# Fitting a helical minibinder to an anti-sigma factor antagonist

A phenylalanine sits on a loop of our target, offering an aromatic ring amid acidic side chains. Beside it lie helices rich in serine and threonine, with leucines among them and arginines around the edges. The protein is an anti-sigma factor antagonist from Actinomadura, and we approach it with an 85-residue minibinder.

Target sequence: MALIVESRFHPDHMDLAIVTLNGELDVATAPQLRERLAAVLGEGADHLVLDFARLSFIDSSGLSVLTAAHRLVHGTGDGHPGSQPNRTLVLAAVIPRIRETLRTTGLTRVLPIYSTADLAITVHQASHTRP

Starting binder: SEERRIAKKLIEIYKKRQEEYKDGLIPLPKEFEGYNREIAEKLLIHLIMILLAFLIDDEEERERLYRGAVAGFIKARKELIESKQ

Predicted structure:
Amino acid sequence: MALIVESRFHPDHMDLAIVTLNGELDVATAPQLRERLAAVLGEGADHLVLDFARLSFIDSSGLSVLTAAHRLVHGTGDGHPGSQPNRTLVLAAVIPRIRETLRTTGLTRVLPIYSTADLAITVHQASHTRP
Amino acid sequence: SEERRIAKKLIEIYKKRQEEYKDGLIPLPKEFEGYNREIAEKLLIHLIMILLAFLIDDEEERERLYRGAVAGFIKARKELIESKQ
Repeated sequence: MALIVESRFHPDHMDLAIVTLNGELDVATAPQLRERLAAVLGEGADHLVLDFARLSFIDSSGLSVLTAAHRLVHGTGDGHPGSQPNRTLVLAAVIPRIRETLRTTGLTRVLPIYSTADLAITVHQASHTRP
Repeated sequence: SEERRIAKKLIEIYKKRQEEYKDGLIPLPKEFEGYNREIAEKLLIHLIMILLAFLIDDEEERERLYRGAVAGFIKARKELIESKQ
């Protein structure tokens, strides 16, 4: 099954990228997402919203991309070189079957999930925009 | 089944260890020192998904997840061994 990955930077927050997935994330399509995430991070994204509204399937190859992306964004934590302070990675609009897979594998502990991409953006704006 | 029961237990142990793990998202055993950490994490997530497949009742979904995870595990293991140099 194919995967379509599209990305855009938010017009008012140039370090915030929204990455939209449509289709299935598996061994055949996982490299496509990995490459897109690396690209948007290299283009200056510090905050990523992965919009799962049109994602219907994920397997362990897909989960591996999410763990790798989490590592790129946050580093390994407690003092590893290369982590970027104040970078974030969140998920949005995860369907129940995929949310349960994320919960069972434990990824929901470190990947916040919002009901919609718009809500994730709104929460980011409230946290990082000061008059 | 017995496999389902064992898989449930192992997944529970994994999740508990993940809650206590400070060095990242995937709890890596000490024996992985010297290996590429990112590849080792990939190996373990494939293994966890093999265990999760035993908990899936729908035969088509189970087989799809299982086959993908086994293939990913085999590939990751080869990459891990090659990366130890």

Every structure and verdict here is a prediction, and none has been checked by experiment.

At the start, the binder's first helix meets target Thr104 and Thr105. Its second lies across target Ser60, Leu63 and Arg71, and its third reaches that phenylalanine, Phe57. We compare each variant with the template, the best design so far, and carry mutations forward only when the variant outperforms it.

## 1. Ile11Ser + Gly24Leu

Ile11Ser + Gly24Leu underperforms badly in silico. In the template, Ile11 on the first helix just grazes target Thr104, and Gly24 in the loop has no lasting partner. The variant cannot be placed reliably on the target, so its contacts offer no explanation. Losing a hydrophobic side chain or a flexible glycine may disturb the binder's own fold.

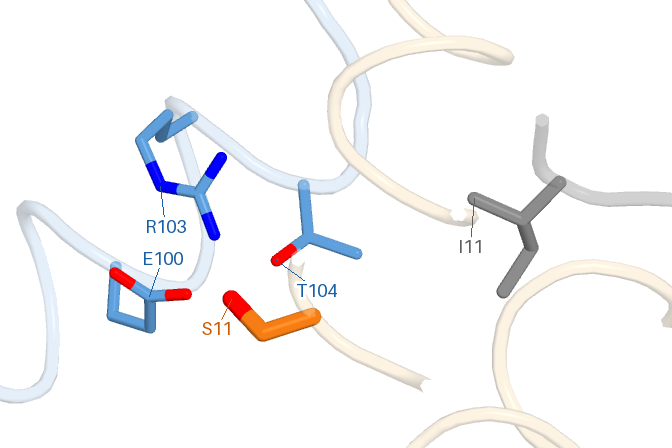
Ile11Ser overlaid on the template's pose near target Glu100, Arg103 and Thr104, with the old side chain gray, the new one orange and target residues blue. Only one of the repeated predictions is pictured each time, with dashes for its possible hydrogen bonds; the text follows the consensus of the predictions, so the two can differ.

## 2. Ile11Asp + Ile45Gln

Ile11Asp + Ile45Gln is predicted to destabilize the complex. Binder Ile45, on the second helix, rests against target Leu63 and Ser64, whereas glutamine hydrogen-bonds to target Thr67 and the Thr105 backbone. The binder shifts: its Asp11 reaches target Val123 and Ser127, and its Tyr14 leaves target Thr105. The new polar bonds may be poor compensation for the original packing.

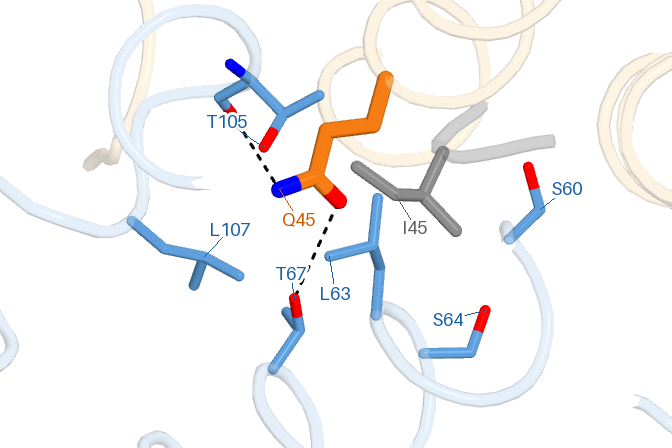
Ile45Gln with target Leu63, Ser64, Thr67 and Thr105.

## 3. Gly24Gln + Glu38Gln

Gly24Gln + Glu38Gln comes out level with the template. The backbone of binder Gln24 finds a hydrogen bond to target Arg109. On the second helix, Gln38 leans on target Arg71, where the glutamate only brushed target Ala68. So position 24 need not be glycine, at least in this pairing.

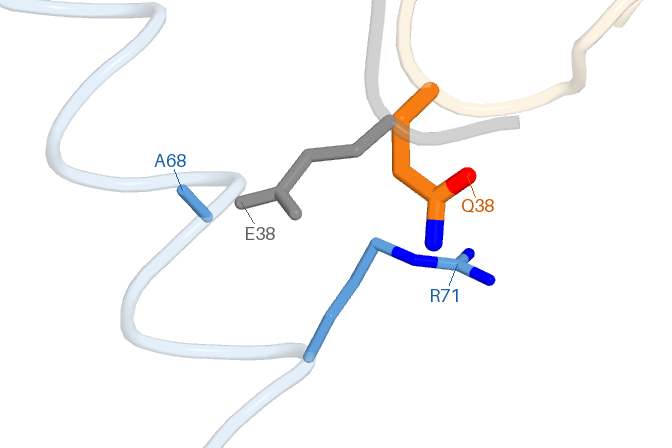
Glu38Gln beside target Ala68 and Arg71.

## 4. Tyr14Ile + Glu61Met

Tyr14Ile + Glu61Met is predicted to be harmless. On the binder's first helix, isoleucine gives up the tyrosine's packing and hydrogen bond at target Thr105. On the third, methionine loses a salt bridge to target Arg97 but lies against both that arginine and target Phe57. Either the lost bonds matter little or the new packing offsets them.

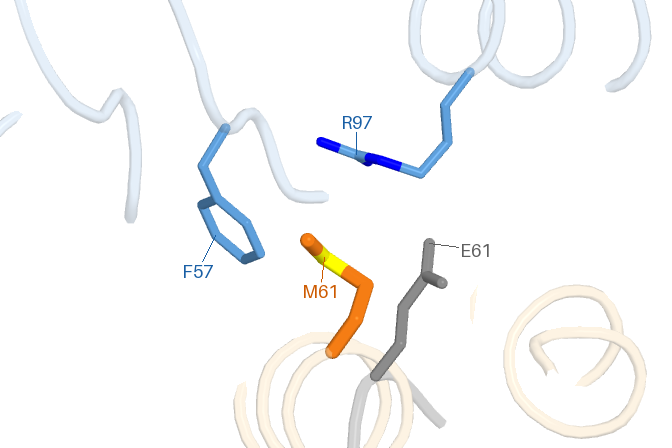
Glu61Met with target Phe57 and Arg97.

## 5. Ile48Leu

Ile48Leu makes no appreciable difference in silico. Either isomer on the second helix contacts target Thr105. Nearby, binder Ile45 picks up target Ser60, while binder Met49 lets go of target Thr101. This template seems to absorb a small change in hydrophobic shape.

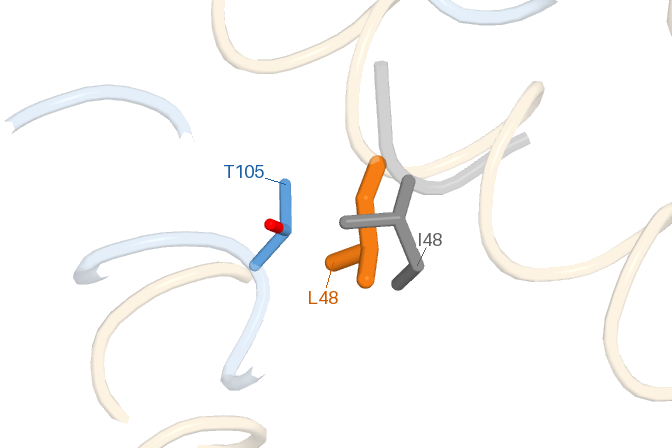
Ile48Leu next to target Thr105.

## 6. Met49Trp

Met49Trp is predicted to be harmful. This second-helix position sits among target Asp59, Ser60, Leu63 and Thr101, and tryptophan keeps the same neighbours, so contacts alone don't explain the result. Plausibly, a flexible methionine fits the space more comfortably than a broad, rigid ring.

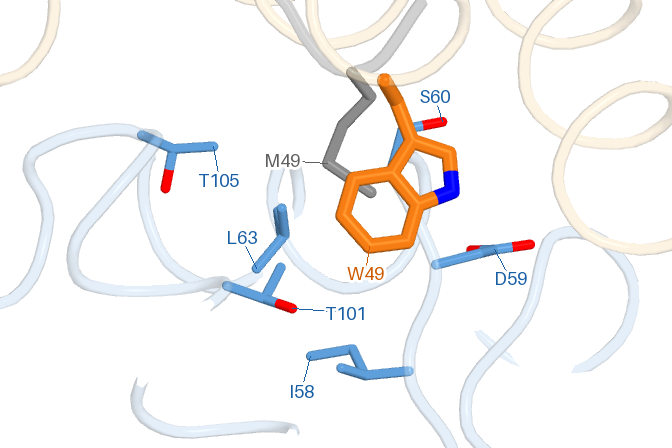
Met49Trp among target Asp59, Ser60, Leu63 and Thr101.

## 7. Lys42Asp + Glu61Asp

Lys42Asp + Glu61Asp outperforms the template in silico and takes its place. On the second helix, Lys42 rested on target Ser64, whereas Asp42 hydrogen-bonds to target Thr67. The shorter acid at binder position 61 loses its salt bridge to target Arg97, and binder Met49 gains contact with target Thr105. An acid probably suits the neighbourhood of target Arg71 better than a lysine, although we cannot separate the two mutations.

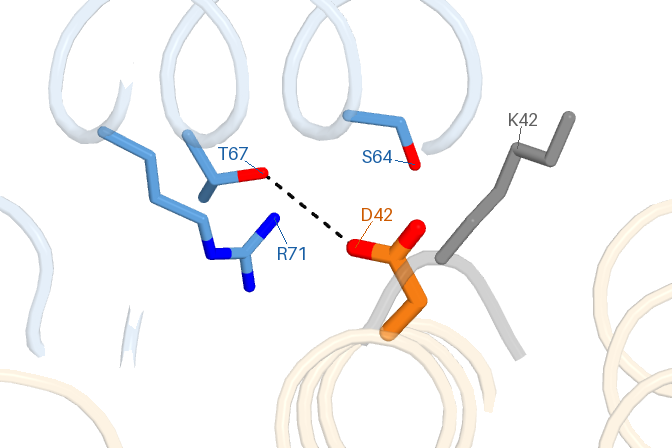
Lys42Asp with target Ser64, Thr67 and Arg71.

## 8. Tyr21Phe + His46Arg

With Tyr21Phe + His46Arg, the binder underperforms the new template in silico. Its loop residue 21 keeps a backbone hydrogen bond to target Arg109. On the second helix, arginine touches and hydrogen-bonds to target Ser60, just as histidine did. The contacts leave the decline unexplained.

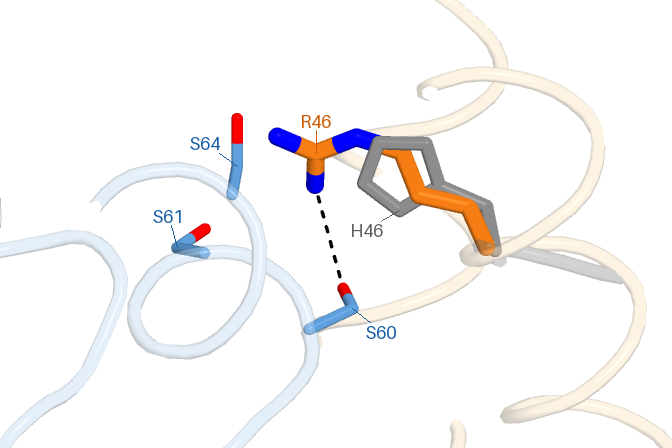
His46Arg near target Ser60, Ser61 and Ser64.

## 9. Glu41Asp + His46Met

Glu41Asp + His46Met, both on the second helix, is predicted to destabilize the complex. The shortened acid still forms a salt bridge with target Arg71, but methionine loses the hydrogen bond to target Ser60 and hardly meets it. Since the Arg46 variant keeps that bond and also declines, histidine's shape may matter too. Neither replacement is tested alone.

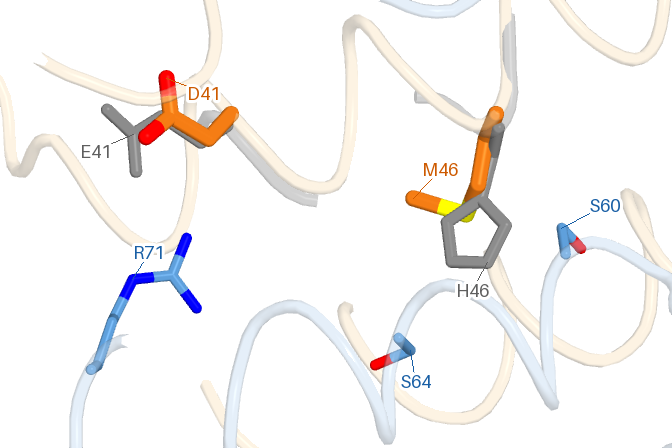
His46Met and Glu41Asp with target Ser60, Ser64 and Arg71.

## 10. Glu41Leu + Arg64Glu

Glu41Leu + Arg64Glu is predicted to be very harmful. In the template, Glu41 pairs with target Arg71, while Arg64 on the third helix pairs with target Glu24 and Asp26 and lies against Phe57. No trustworthy pose emerges for the variant. Charge is a likely cause, since one mutation removes an attraction and the other would set an acid against acids.

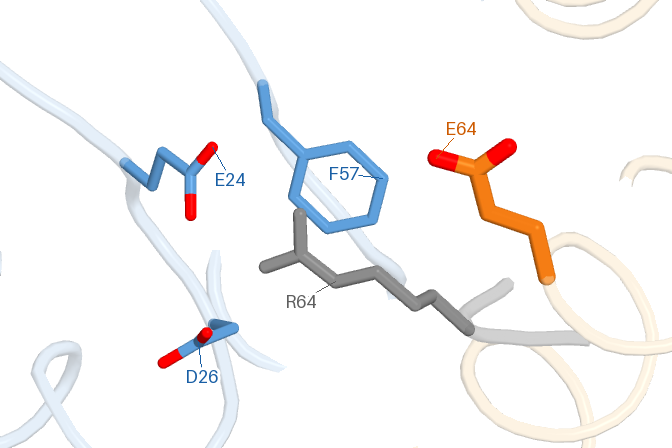
Arg64Glu overlaid on the template's pose, with target Glu24, Asp26 and Phe57.

## 11. Arg64Gly

Arg64Gly underperforms by a wide margin in silico. The salt bridges to target Glu24 and Asp26 vanish, and only a glancing contact with Phe57 remains. Here we can assign the damage to binder position 64 alone, though glycine may also loosen the helix.

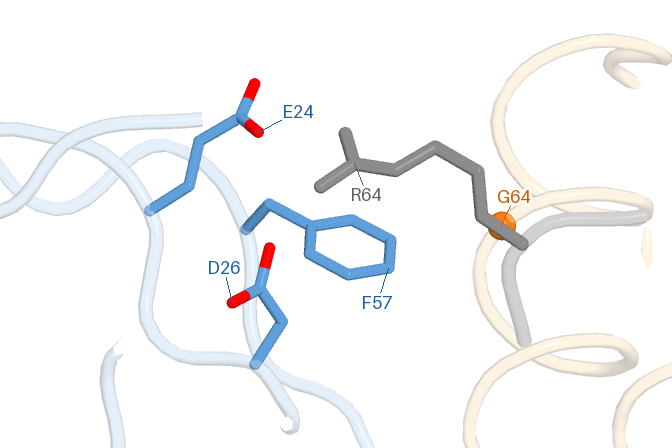
Arg64Gly facing target Glu24, Asp26 and Phe57.

## 12. Gly68Ala

Gly68Ala is predicted to stabilize the complex, and it joins the template. The third-helix glycine made a backbone hydrogen bond to target Ser60; alanine instead settles against target Asp59. Elsewhere, binder Ile26 meets target Gly106, and binder Gln18 loses a bond to the target's Thr105 backbone. The added methyl group may fill a small gap while steadying the helix.

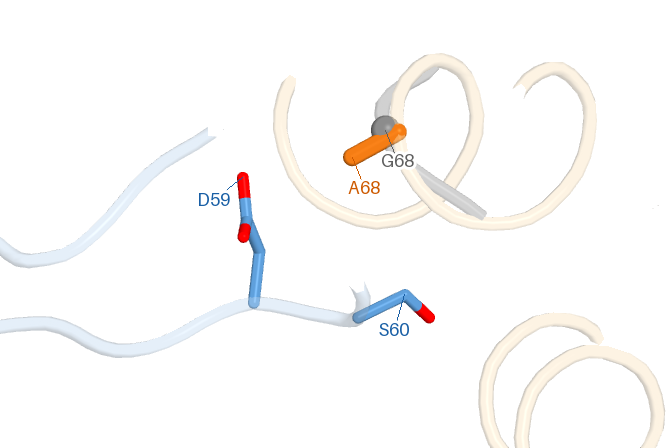
Gly68Ala beside target Asp59 and Ser60.

## 13. Arg64Lys

Arg64Lys is predicted to destabilize the complex severely. Lysine keeps target Glu24 and Phe57 as partners but loses Asp26 and Met1. Farther off, the template's salt bridge from Asp42 to target Arg71 also goes. Positive charge alone appears insufficient: arginine's broad guanidinium group can span both acids, while lysine's compact tip reaches only one.

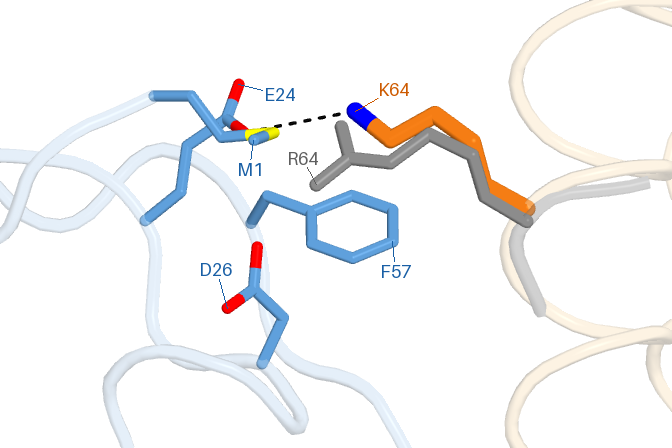
Arg64Lys with target Met1, Glu24, Asp26 and Phe57.

## 14. Lys15Gln + Ile45Asn

In silico, Lys15Gln + Ile45Asn greatly underperforms. Glutamine on the first helix removes a positive charge near target Arg103 and bonds to the target's Thr104 backbone. Asparagine trades packing against target Leu63 and Leu107 for a hydrogen bond to Thr67, while binder Tyr14 and Tyr21 lose their hydrogen bonds to the target. Together with variant 2, this suggests that position 45 needs a hydrophobic side chain.

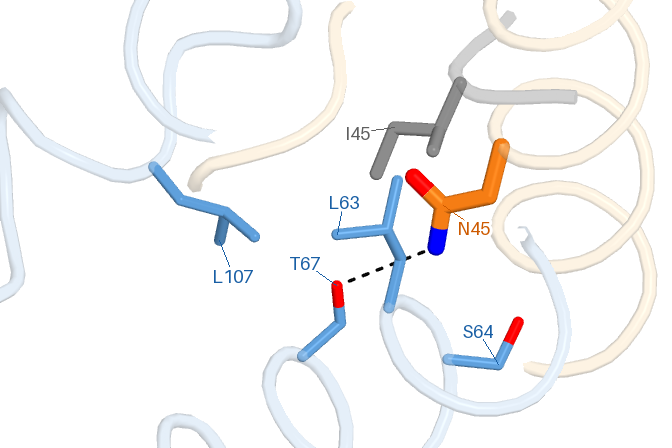
Ile45Asn among target Leu63, Ser64, Thr67 and Leu107.

## 15. Glu38Tyr + Arg64Tyr

Glu38Tyr + Arg64Tyr is predicted to be strongly harmful. Binder Tyr38 spreads over target Arg71, Gly77 and Asp78 but lacks the glutamate's backbone bond to Arg71. Binder Tyr64 touches target Asp26 and Phe57, yet a neutral ring cannot form salt bridges. Given the single mutations at position 64, that is probably the main cost.

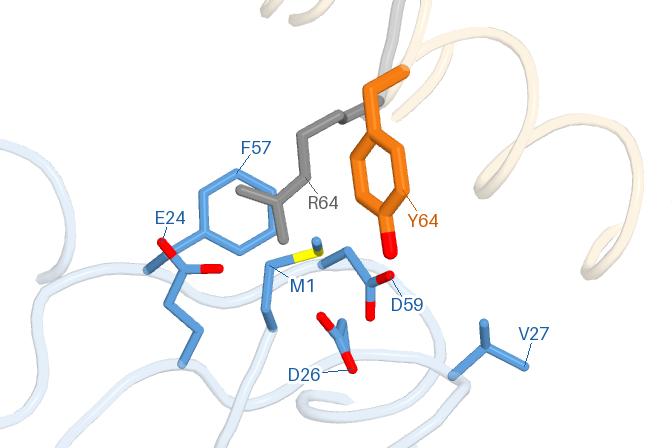
Arg64Tyr near target Glu24, Asp26 and Phe57.

## 16. Glu38Asp

Glu38Asp is predicted to be harmless, with no real gain. Aspartate retains the packing and backbone bond with target Arg71 and adds a salt bridge to it. Binder Glu41 and Asp42 already lie by that arginine, so another acid may have little to offer.

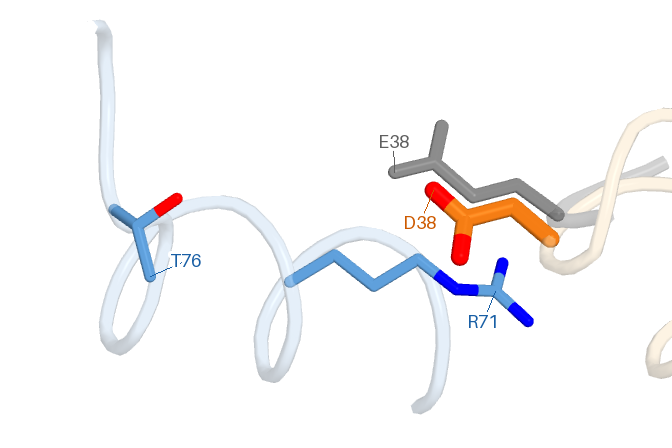
Glu38Asp with target Arg71 and Thr76.

## 17. Glu38Trp + Met49Leu

The variant Glu38Trp + Met49Leu underperforms sharply in silico. Tryptophan preserves the contacts with target Arg71. Leucine keeps target Leu63 and Thr105 and adds Ser60, but no longer reaches Asp59 or Thr101, and binder Tyr14 parts from target Thr105. As in variant 6, methionine's slender reach may be the better fit, although the bulk at position 38 could share the blame.

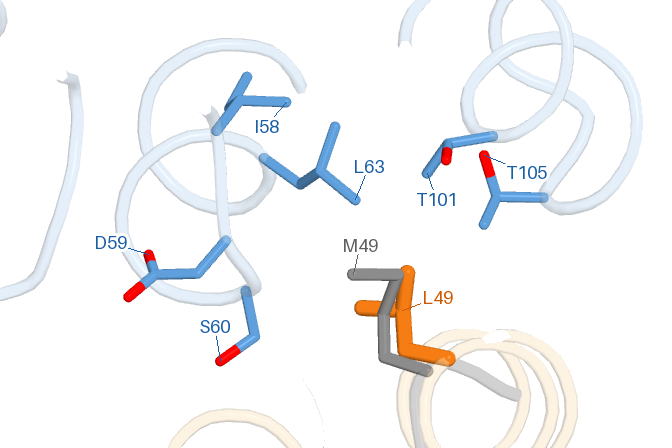
Met49Leu among target Asp59, Ser60, Leu63, Thr101 and Thr105.

## 18. Tyr21Thr + Leu25Lys

Tyr21Thr + Leu25Lys outperforms in silico and becomes the template. Both mutations lie in the binder's loop. Thr21 retains the backbone bond to target Arg109, and Lys25 exchanges leucine's packing against target Thr67 and Val110 for its own backbone bond to that arginine. Binder Gln18 now rests on it too, and binder Asp23 forms a salt bridge with it. The pair seems to help by gathering the loop around target Arg109.

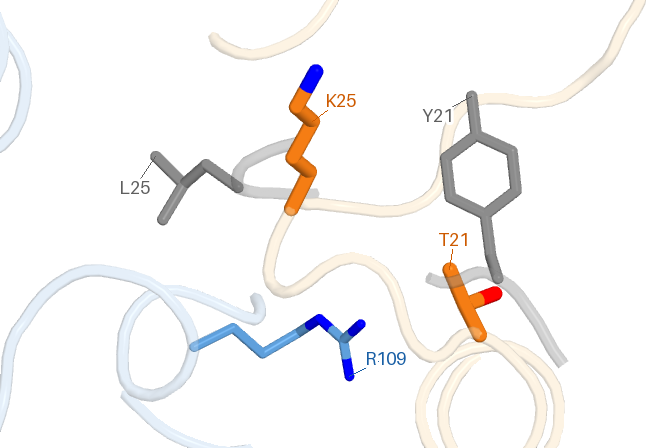
Leu25Lys and Tyr21Thr near target Arg109, with the earlier binder overlaid on the new pose.

## 19. Ile48Leu + Glu60Lys

Ile48Leu + Glu60Lys is predicted to destabilize the complex greatly. Leucine keeps target Thr105 but loses Thr104, while binder position 60, on the third helix, has no persistent target contact before or after. Binder Tyr14 releases target Thr105, and binder Gln18 stops packing against target Arg109. Ile48Leu was neutral earlier, so the charge reversal may be responsible, or this template may be less tolerant of leucine.

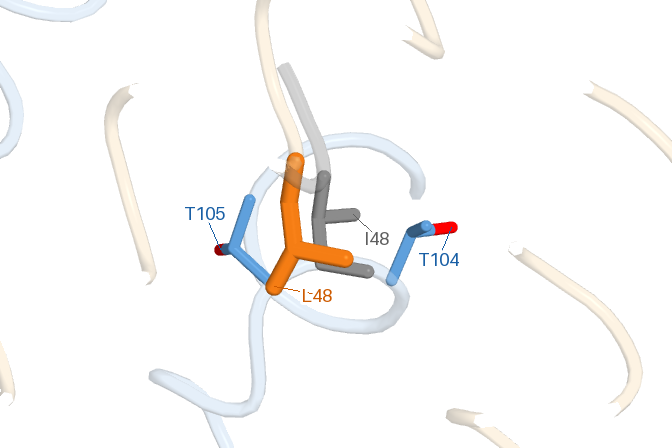
Ile48Leu beside target Thr104 and Thr105.

## What this target wants from a binder

The best design is variant 18, which carries Tyr21Thr + Leu25Lys + Lys42Asp + Glu61Asp + Gly68Ala. It far outperforms the starting binder in silico, and its interface is predicted with confidence.

Final binder: SEERRIAKKLIEIYKKRQEETKDGKIPLPKEFEGYNREIAEDLLIHLIMILLAFLIDDEEDRERLYRAAVAGFIKARKELIESKQ

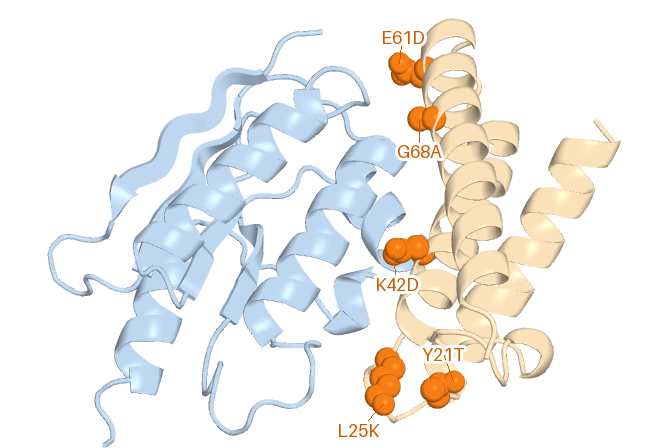
The final complex, with the target pale blue, the binder pale orange and side chains that differ from the start shown as orange spheres.

Most clearly, the predictions favor arginine at binder position 64, lying on target Phe57 and bridging Glu24 and Asp26. One helical turn away, at 68, they prefer alanine to glycine against target Asp59.

In the middle, they favor hydrophobic side chains at binder positions 45, 48 and 49, covering target Leu63, Leu107 and the nearby threonines, with flexible methionine at 49. Paired mutations give more tentative support to histidine at 46 against target Ser60, acids at 41 and 42 near target Arg71, and a loop that offers backbone bonds and an aspartate to target Arg109.

The predictions argue against replacing binder Arg64, even with lysine, against polar side chains at 45, and against a bulky ring at 49. They also counsel care with residues that scarcely meet the target, since those may help hold the binder in shape.